This site on the DUF5615 domain-containing protein from Runella asks a binder to do two chemical jobs at once. It presents aromatic and aliphatic side chains that need a nonpolar cover, and among them lie charged groups and amides that need polar partners once water is displaced. The binder here is a nanobody (VHH).

Target sequence: MKFLLDENLPSYYSEVFCIDKNHEGFHVSDYGLTNTPDDVIRVFAQANGFTIVTFDLDFSRLAALNNEAKPSVLTFRTSKMSKTFLKSFVENHLSELLPYLETGATVTVDDRKIRIKQLPF

Starting nanobody: QVQLQESGGGLVQPGGSLRLSCAASGRSFRIYSASWFRQAPGKEREFVATANWETGKTFYADSVQGRFTVSRDNAKNTVYLQMNSLKPEDTAVYYCAIEARPPGGRLRPYWGQGTQVTVSS

Folding the sequences together gives this model.
């Protein structure tokens, strides 16, 4: 699965998703998509088979508005974000999320829980 | 390991047409997607168009929708950008980016050096 981190995450966090040969992590800067409207990033991710990783709700909101199964969105709403936190999350939780992300879902992670909503709504 | 050669840029009058080419070469690589970006003087690089190599699905920036067409030739490992009804605001350096996997390597974008398109006012 390919992951595309948006601009509000540091670019080097993308390597957290490069944990084995089945997953690759990228940042929007790898594709020249910095300062690009979120709706353009969404359609780029859809065309090229990316799951969007973000720290704000803008992409989850776009997923709700567009009534399509893809792209999947992984949104972090935790009080803190670090590379160590993200690595731990991927190691402990990504495998259980993959079936939902592959079929199309929004996943929201806050300090208390992981929330999964299947797309399209 | 993957080398890109862009061509087809030049000077054209408003309303004219150009066809850009981006040929990928190297040892035993697989292409997953191809995209076009542009950068005008004093501006940030912006997305123009993308094509998924497997599905053939395409997306265009709103500013070029209906005027530009991205296509591919799998036998030549070449992506094209047909640019019609050109405007002075299309003046930029155009870059191709090809997402590819070399033998034993990771999937990543490879970038061309760019080709200048100038539309005279």
């Amino acid at each position: 699965m390919k992951f595309l981190l948006d601009e509000n995450l540091p670019s080097y966090y993308s390597e957290v998703f490069c944990i084995d040969k089945n997953h690759e992590g990228f940042h929007v800067s790898d594709y020249g998509l910095t300062n690009t409207p979120d709706d353009v990033i969404r359609v780029f991710a859809q065309a090229n088979g990316f799951t969007i990783v973000t720290f704000d709700l803008d992409f989850s909101r776009l997923a709700a508005l567009n009534n399509e199964a893809k792209p999947s969105v992984l949104t972090f709403r935790t009080s803190k974000m670090s590379k160590t936190f993200l690595k731990s999350f991927v190691e402990n939780h990504l495998s259980e999320l993959l079936p939902y992300l592959e079929t199309g879902a929004t996943v929201t992670v806050d300090d208390r829980k992981i929330r999964i909503k299947q797309l399209p709504f | 390991q993957v080398q890109l050669q862009e061509s087809g840029g030049g000077l054209v009058q408003p309303g004219g047409s150009l066809r850009l080419s981006c040929a990928a070469s190297g040892r035993s690589f697989r292409i997953y997607s191809a995209s076009w970006f542009r950068q005008a003087p004093g501006k940030e690089r912006e997305f123009v168009a993308t094509a998924n190599w497997e599905t053939g699905k395409t997306f265009y920036a709103d500013s070029v929708q209906g005027r530009f067409t991205v296509s591919r030739d799998n036998a030549k490992n070449t992506v094209y950008l047909q640019m019609n009804s050109l405007k002075p605001e299309d003046t930029a350096v155009y870059y191709c980016a090809i997402e590819a996997r070399p033998p034993g390597g990771r999937l990543r974008p490879y970038w061309g050096q760019g080709t200048q398109v100038t539309v005279s006012s």

All structures and effects on binding are computed with a model rather than measured. Residues are numbered sequentially along each chain, not by an antibody scheme.

In the starting complex, nanobody framework residues F37, F47 and W111 cover a patch formed by target Y31, G32, L33, V40 and F44, while framework E44 hydrogen-bonds to target N35. CDR2 meets the target's helical residues between V43 and N48, and CDR3 reaches its K2, C18 and several residues from H23 to Y31. Each candidate is made from the working design, the best sequence up to that point.

## Candidate 1: R106→M

R106, in CDR3, lies against target C18 and hydrogen-bonds to the backbone of target H23. With methionine in its place, the modelled interface deteriorates, and the starting design is kept. The candidate cannot be placed reliably on the target, so its contacts are unknown. Methionine keeps much of arginine's reach but lacks its charge and hydrogen-bond donors, which may account for the loss.

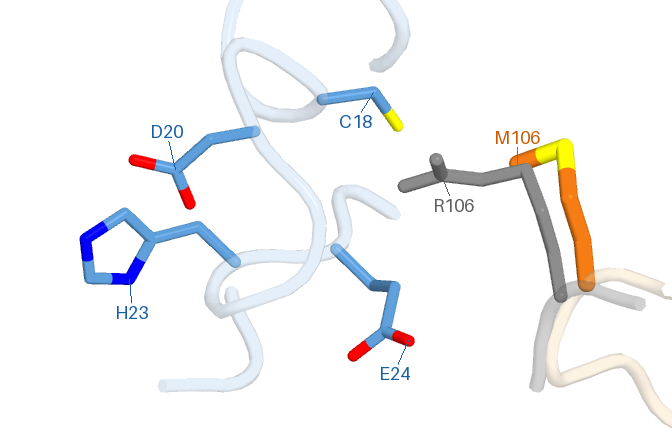
R106→M near target C18, D20, H23 and E24, with the old side chain in gray, the new one in orange and target residues in blue. In every panel, a dashed line is a polar contact in that particular model; the description keeps to bonds found in a majority of the models.

## Candidate 2: R106→L

Leucine replaces the same arginine, the partner of target C18 and H23. The modelled interface deteriorates, and R106 stays. No dependable binding geometry emerges, but the two results suggest that nonpolar bulk alone is insufficient here.

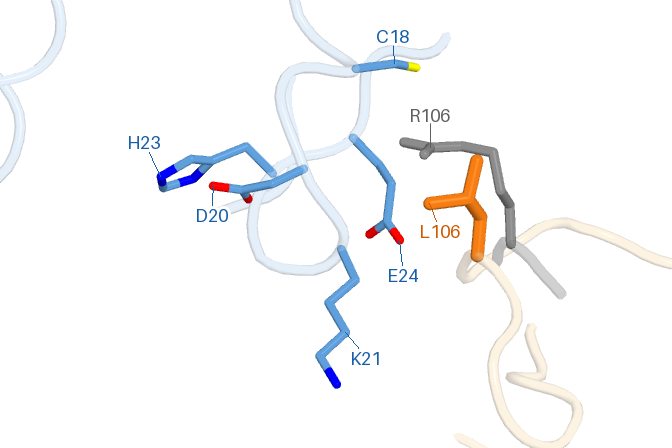
R106→L with target C18, D20, K21, H23 and E24.

## Candidate 3: P109→S

P109, in CDR3, rests against target F26, D30 and Y31. Changing it to serine makes the modelled interface deteriorate sharply, and the mutation is dropped. The resulting complex is too uncertain to read. Serine probably offers the two aromatic rings a poorer surface, and it removes proline's restraint on the loop backbone.

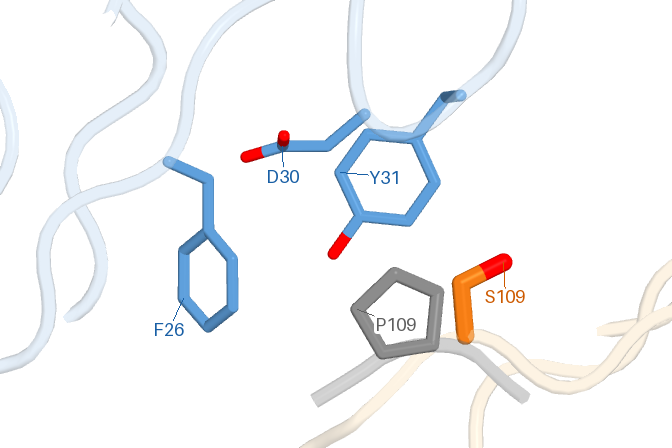
P109→S beside target F26, D30 and Y31.

## Candidate 4: R106→T

This mutation puts a small polar residue where CDR3's arginine reaches target C18 and the H23 backbone. The modelled interface deteriorates severely, leaving the working design unchanged. The new contacts are unresolved. Threonine is shorter than methionine or leucine and branches next to the backbone, so lost reach or an altered loop shape may compound the loss of charge.

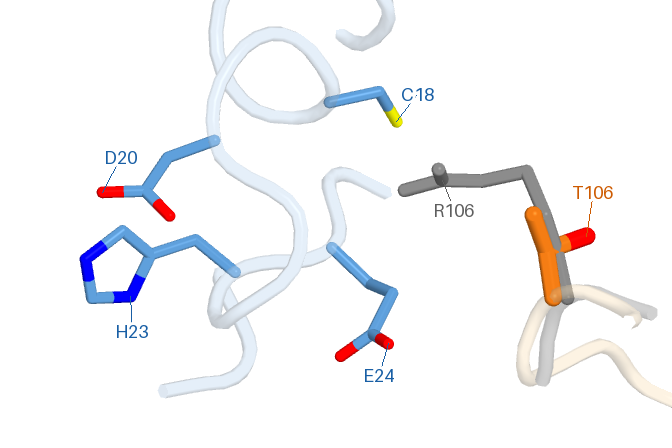
R106→T with target C18, D20, H23 and E24.

## Candidate 5: P109→W

A large aromatic side chain replaces the CDR3 proline that touches target F26, D30 and Y31. The result is a large deterioration of the modelled interface, so P109 is retained. The model finds no convincing placement. Since serine and tryptophan both fare badly, the position likely depends on proline's compact shape or rigid backbone.

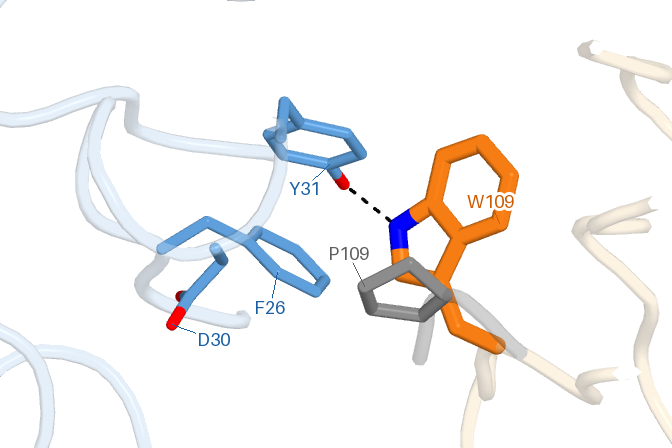
P109→W beside target F26, D30 and Y31.

## Candidate 6: K57→D and R108→K

K57, in CDR2, has no consistent contact with the target, and R108, in CDR3, only grazes target F26. With both mutations the modelled interface improves, and this candidate becomes the working design. D57 likewise has no steady partner and K108 still only brushes F26, so the contacts do not explain the gain. The lower net charge might matter, but neither mutation can be credited separately.

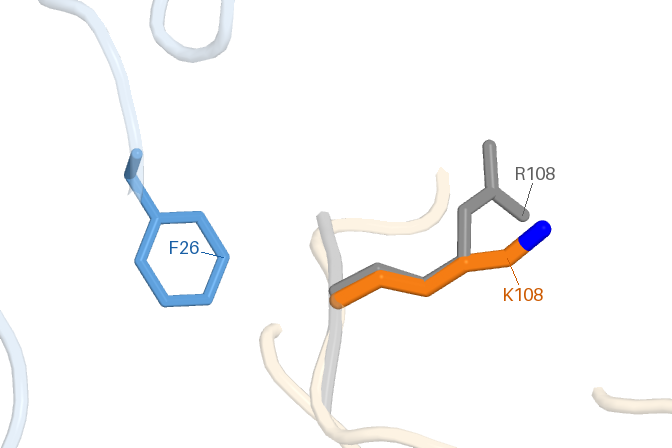
R108→K next to target F26.

## Candidate 7: E99→Y and P109→W

In CDR3, E99 lies against target K2, forms a salt bridge with it and hydrogen-bonds to target Y31, while P109 now touches target F26 and Y31. The modelled interface deteriorates greatly, and neither mutation is kept. No reliable contacts can be assigned. Tyrosine cannot form the salt bridge, but P109→W was already very damaging alone, so the cost of E99→Y is unknown.

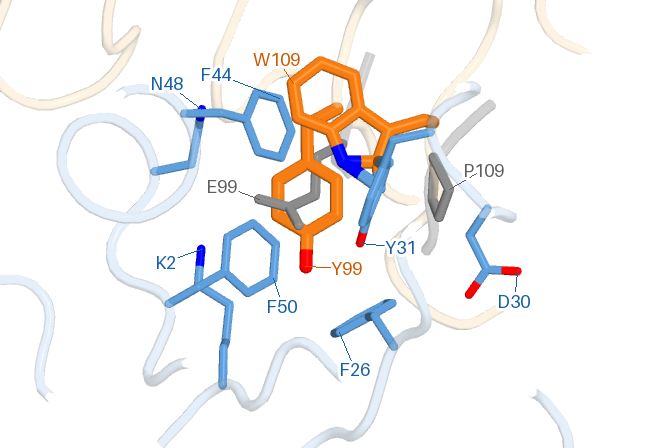
E99→Y and P109→W among target K2, F26, D30, Y31, F44, N48 and F50.

## Candidate 8: N52→D and E99→D

N52, in CDR2, hydrogen-bonds to the backbone of target A47, and E99, in CDR3, engages target K2 and Y31. With aspartate at both positions, the modelled interface deteriorates steeply, and the pair is discarded. The binding geometry is uncertain. D52 lacks asparagine's hydrogen-bond donor, and D99 keeps the charge on an arm one carbon shorter; either change, or both, could be responsible.

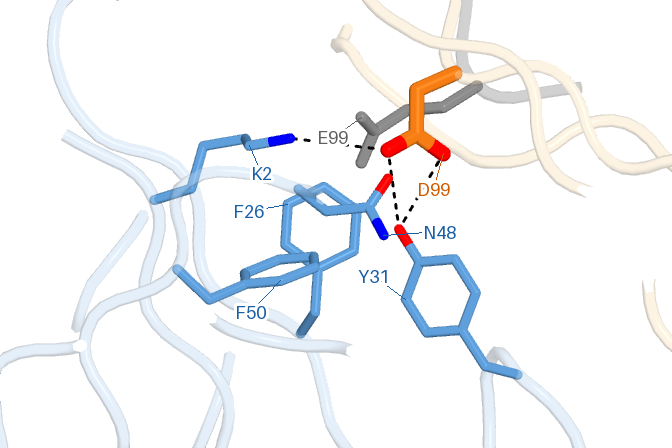
E99→D with target K2, F26, Y31, N48 and F50.

## Candidate 9: R101→H and L107→I

Both positions are in CDR3, where R101 forms a salt bridge with target E24 and L107 sits against target K2, E24 and F26. The modelled interface deteriorates, so candidate 6 remains the working design. H101 has no stable partner, and I107 keeps E24 and F26 but loses K2. Nanobody S33 gains a hydrogen bond to target N48, while the framework loses its hydrogen bond to target N35 and some packing with G32 and L33. The missing salt bridge is a plausible cause, although the two mutations are not separated.

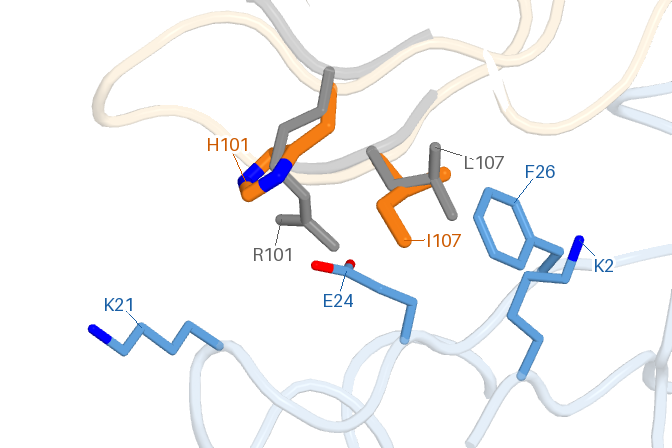
R101→H and L107→I with target K2, K21, E24 and F26.

## Candidate 10: F59→R

F59, in CDR2, leans on V43 in a target helix. When arginine takes its place, the modelled interface improves, and the mutation joins the working design. R59 keeps the V43 contact, extends over target A47 and hydrogen-bonds to target Q46. Its aliphatic stem and polar tip appear to suit this mixed surface, enough to offset packing lost between nanobody F37, F47 and P109 and target G32, L33 and F26, respectively.

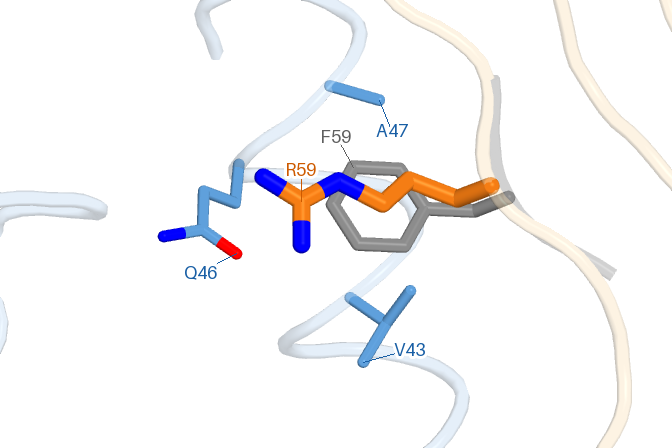
F59→R beside target V43, Q46 and A47.

## Candidate 11: R59→I

Isoleucine replaces the CDR2 arginine that covers target V43 and A47 and bonds to Q46. The modelled interface deteriorates, and R59 is kept. I59 preserves both nonpolar contacts but cannot form the hydrogen bond. Elsewhere, nanobody S33 and W111 gain hydrogen bonds to target N48 and the D30 backbone, and nanobody E99 loses packing with target Y31. Arginine's advantage over both phenylalanine and isoleucine probably comes from its polar tip.

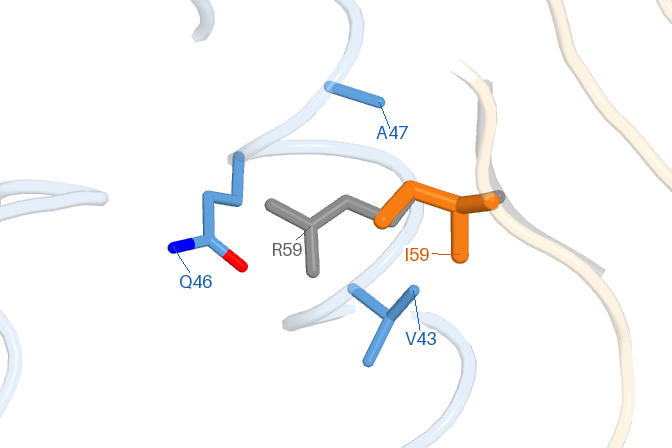
R59→I beside target V43, Q46 and A47.

## Candidate 12: T50→Q

T50, in CDR2, touches target F44 and hydrogen-bonds to target N48. Glutamine here causes the modelled interface to deteriorate drastically, and it is not carried forward. The model gives no trustworthy arrangement of the two chains. Glutamine can also form hydrogen bonds, so its greater length may be what fits poorly.

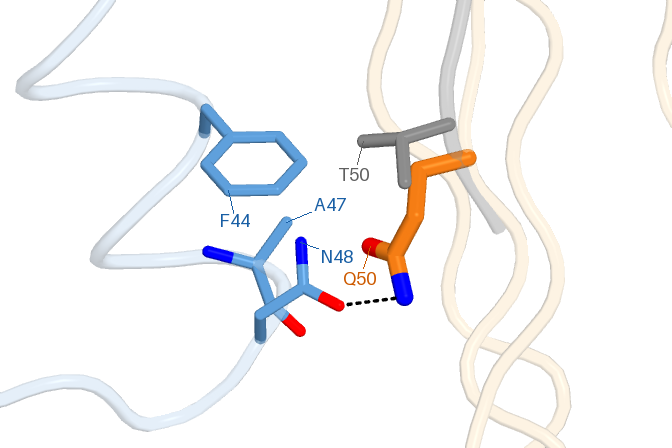
T50→Q with target F44, A47 and N48.

## Candidate 13: D57→P

In the working design, D57 of CDR2 makes only glancing contact with target A47. With proline, the modelled interface deteriorates sharply, so D57 stays. P57 has no steady contact, and nanobody F47, T50 and R59 lose their packing with target V40, F44 and V43, respectively. Nanobody S35, F37 and P109 gain contacts with target N48, F44 and F26. This rearrangement suggests that proline distorts CDR2 and shifts it on the target helix.

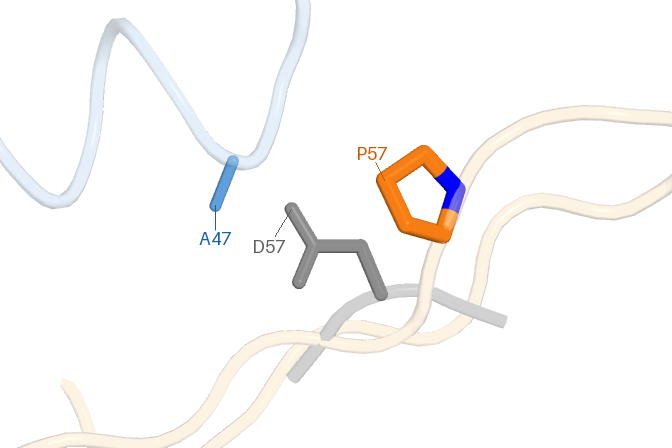
D57→P near target A47.

## Candidate 14: W53→L

W53 sits in CDR2 without a persistent target contact. On its replacement by leucine the modelled interface improves, and the mutation is adopted. L53 has no persistent contact either, so direct interactions offer no explanation. An indirect effect on loop conformation is possible.

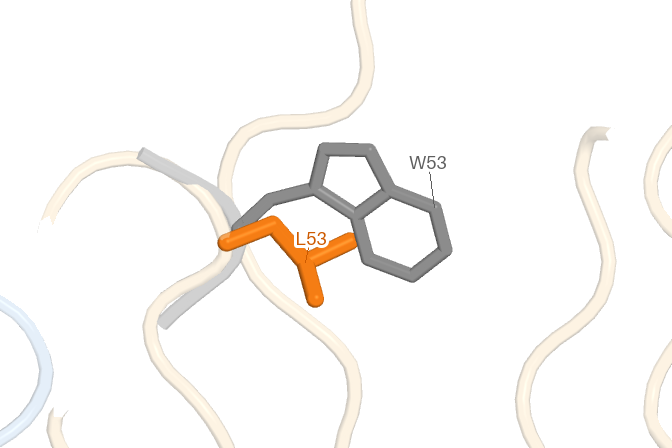
W53→L, with no target residue close enough to be drawn.

## Candidate 15: S35→E and R106→T

Nanobody S35, in CDR1, lightly brushes target F44, while R106, in CDR3, lies against target C18 and now forms a salt bridge with target E24. The modelled interface deteriorates severely, and both mutations are rejected. The candidate has no reliable placement. R106→T was very damaging alone and could suffice as an explanation, leaving the effect of S35→E unclear.

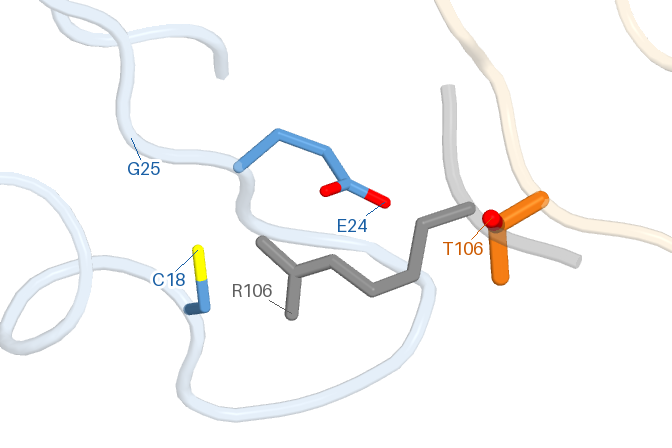
R106→T laid onto the earlier design's pose, with target C18, E24 and G25.

## Candidate 16: S35→E and P109→D

Acidic residues replace CDR1's S35, at the edge of target F44, and CDR3's P109, which now rests on target D30 and Y31. A large deterioration of the modelled interface follows, and the working design stands. New contacts cannot be determined. Aspartate removes the proline ring and may repel target D30, while glutamate may bury a charge near target F44, but their shares cannot be separated.

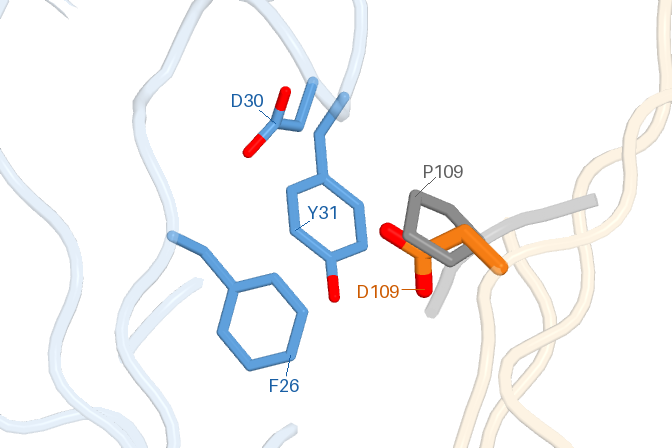
P109→D laid onto the earlier design's pose, with target F26, D30 and Y31.

## The resulting design and the target's preferences

Candidate 14 is the best design overall, carrying W53→L, K57→D, F59→R and R108→K. Its modelled interface is greatly improved over the start, and is predicted with moderate confidence.

Final nanobody: QVQLQESGGGLVQPGGSLRLSCAASGRSFRIYSASWFRQAPGKEREFVATANLETGDTRYADSVQGRFTVSRDNAKNTVYLQMNSLKPEDTAVYYCAIEARPPGGRLKPYWGQGTQVTVSS

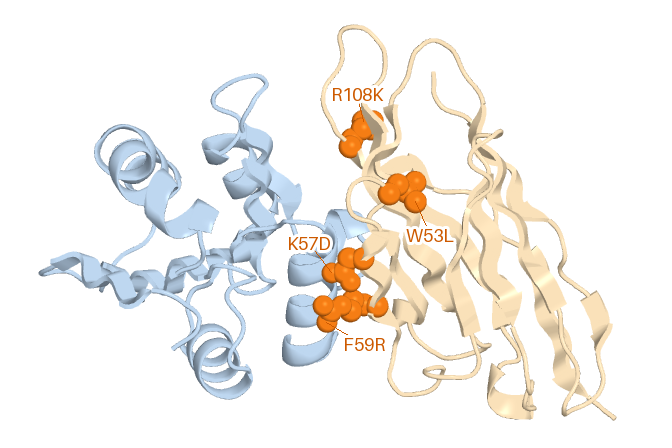
The whole final complex, with the target in pale blue, the nanobody in pale orange and the side chains that differ from the start as orange spheres.

The predictions favor a nonpolar contact surface supported by well-placed polar groups. Nanobody F37, F47 and W111 cover the target patch around Y31, L33, V40 and F44, and nanobody E44 bonds to target N35, although these framework positions are untested. In CDR3, the favored arrangement has glutamate at 99 facing target K2 and Y31, arginines at 101 and 106 facing target E24, leucine at 107 over target F26, and proline at 109 against target D30 and Y31. Single mutations support R106 and P109, whereas the evidence for the others comes only from pairs.

In CDR2, the predictions favor a compact threonine at 50 for target F44 and N48, probably a hydrogen-bond donor at 52 for the target A47 backbone, and a long, polar-tipped arginine at 59 that covers target V43 and A47 and reaches Q46. L53 and the D57 and K108 pair are also favored, for reasons the contacts leave open. The predictions argue against uncharged replacements for R106, loss of the proline at 109, a longer side chain at 50, proline at 57 and a purely nonpolar residue at 59.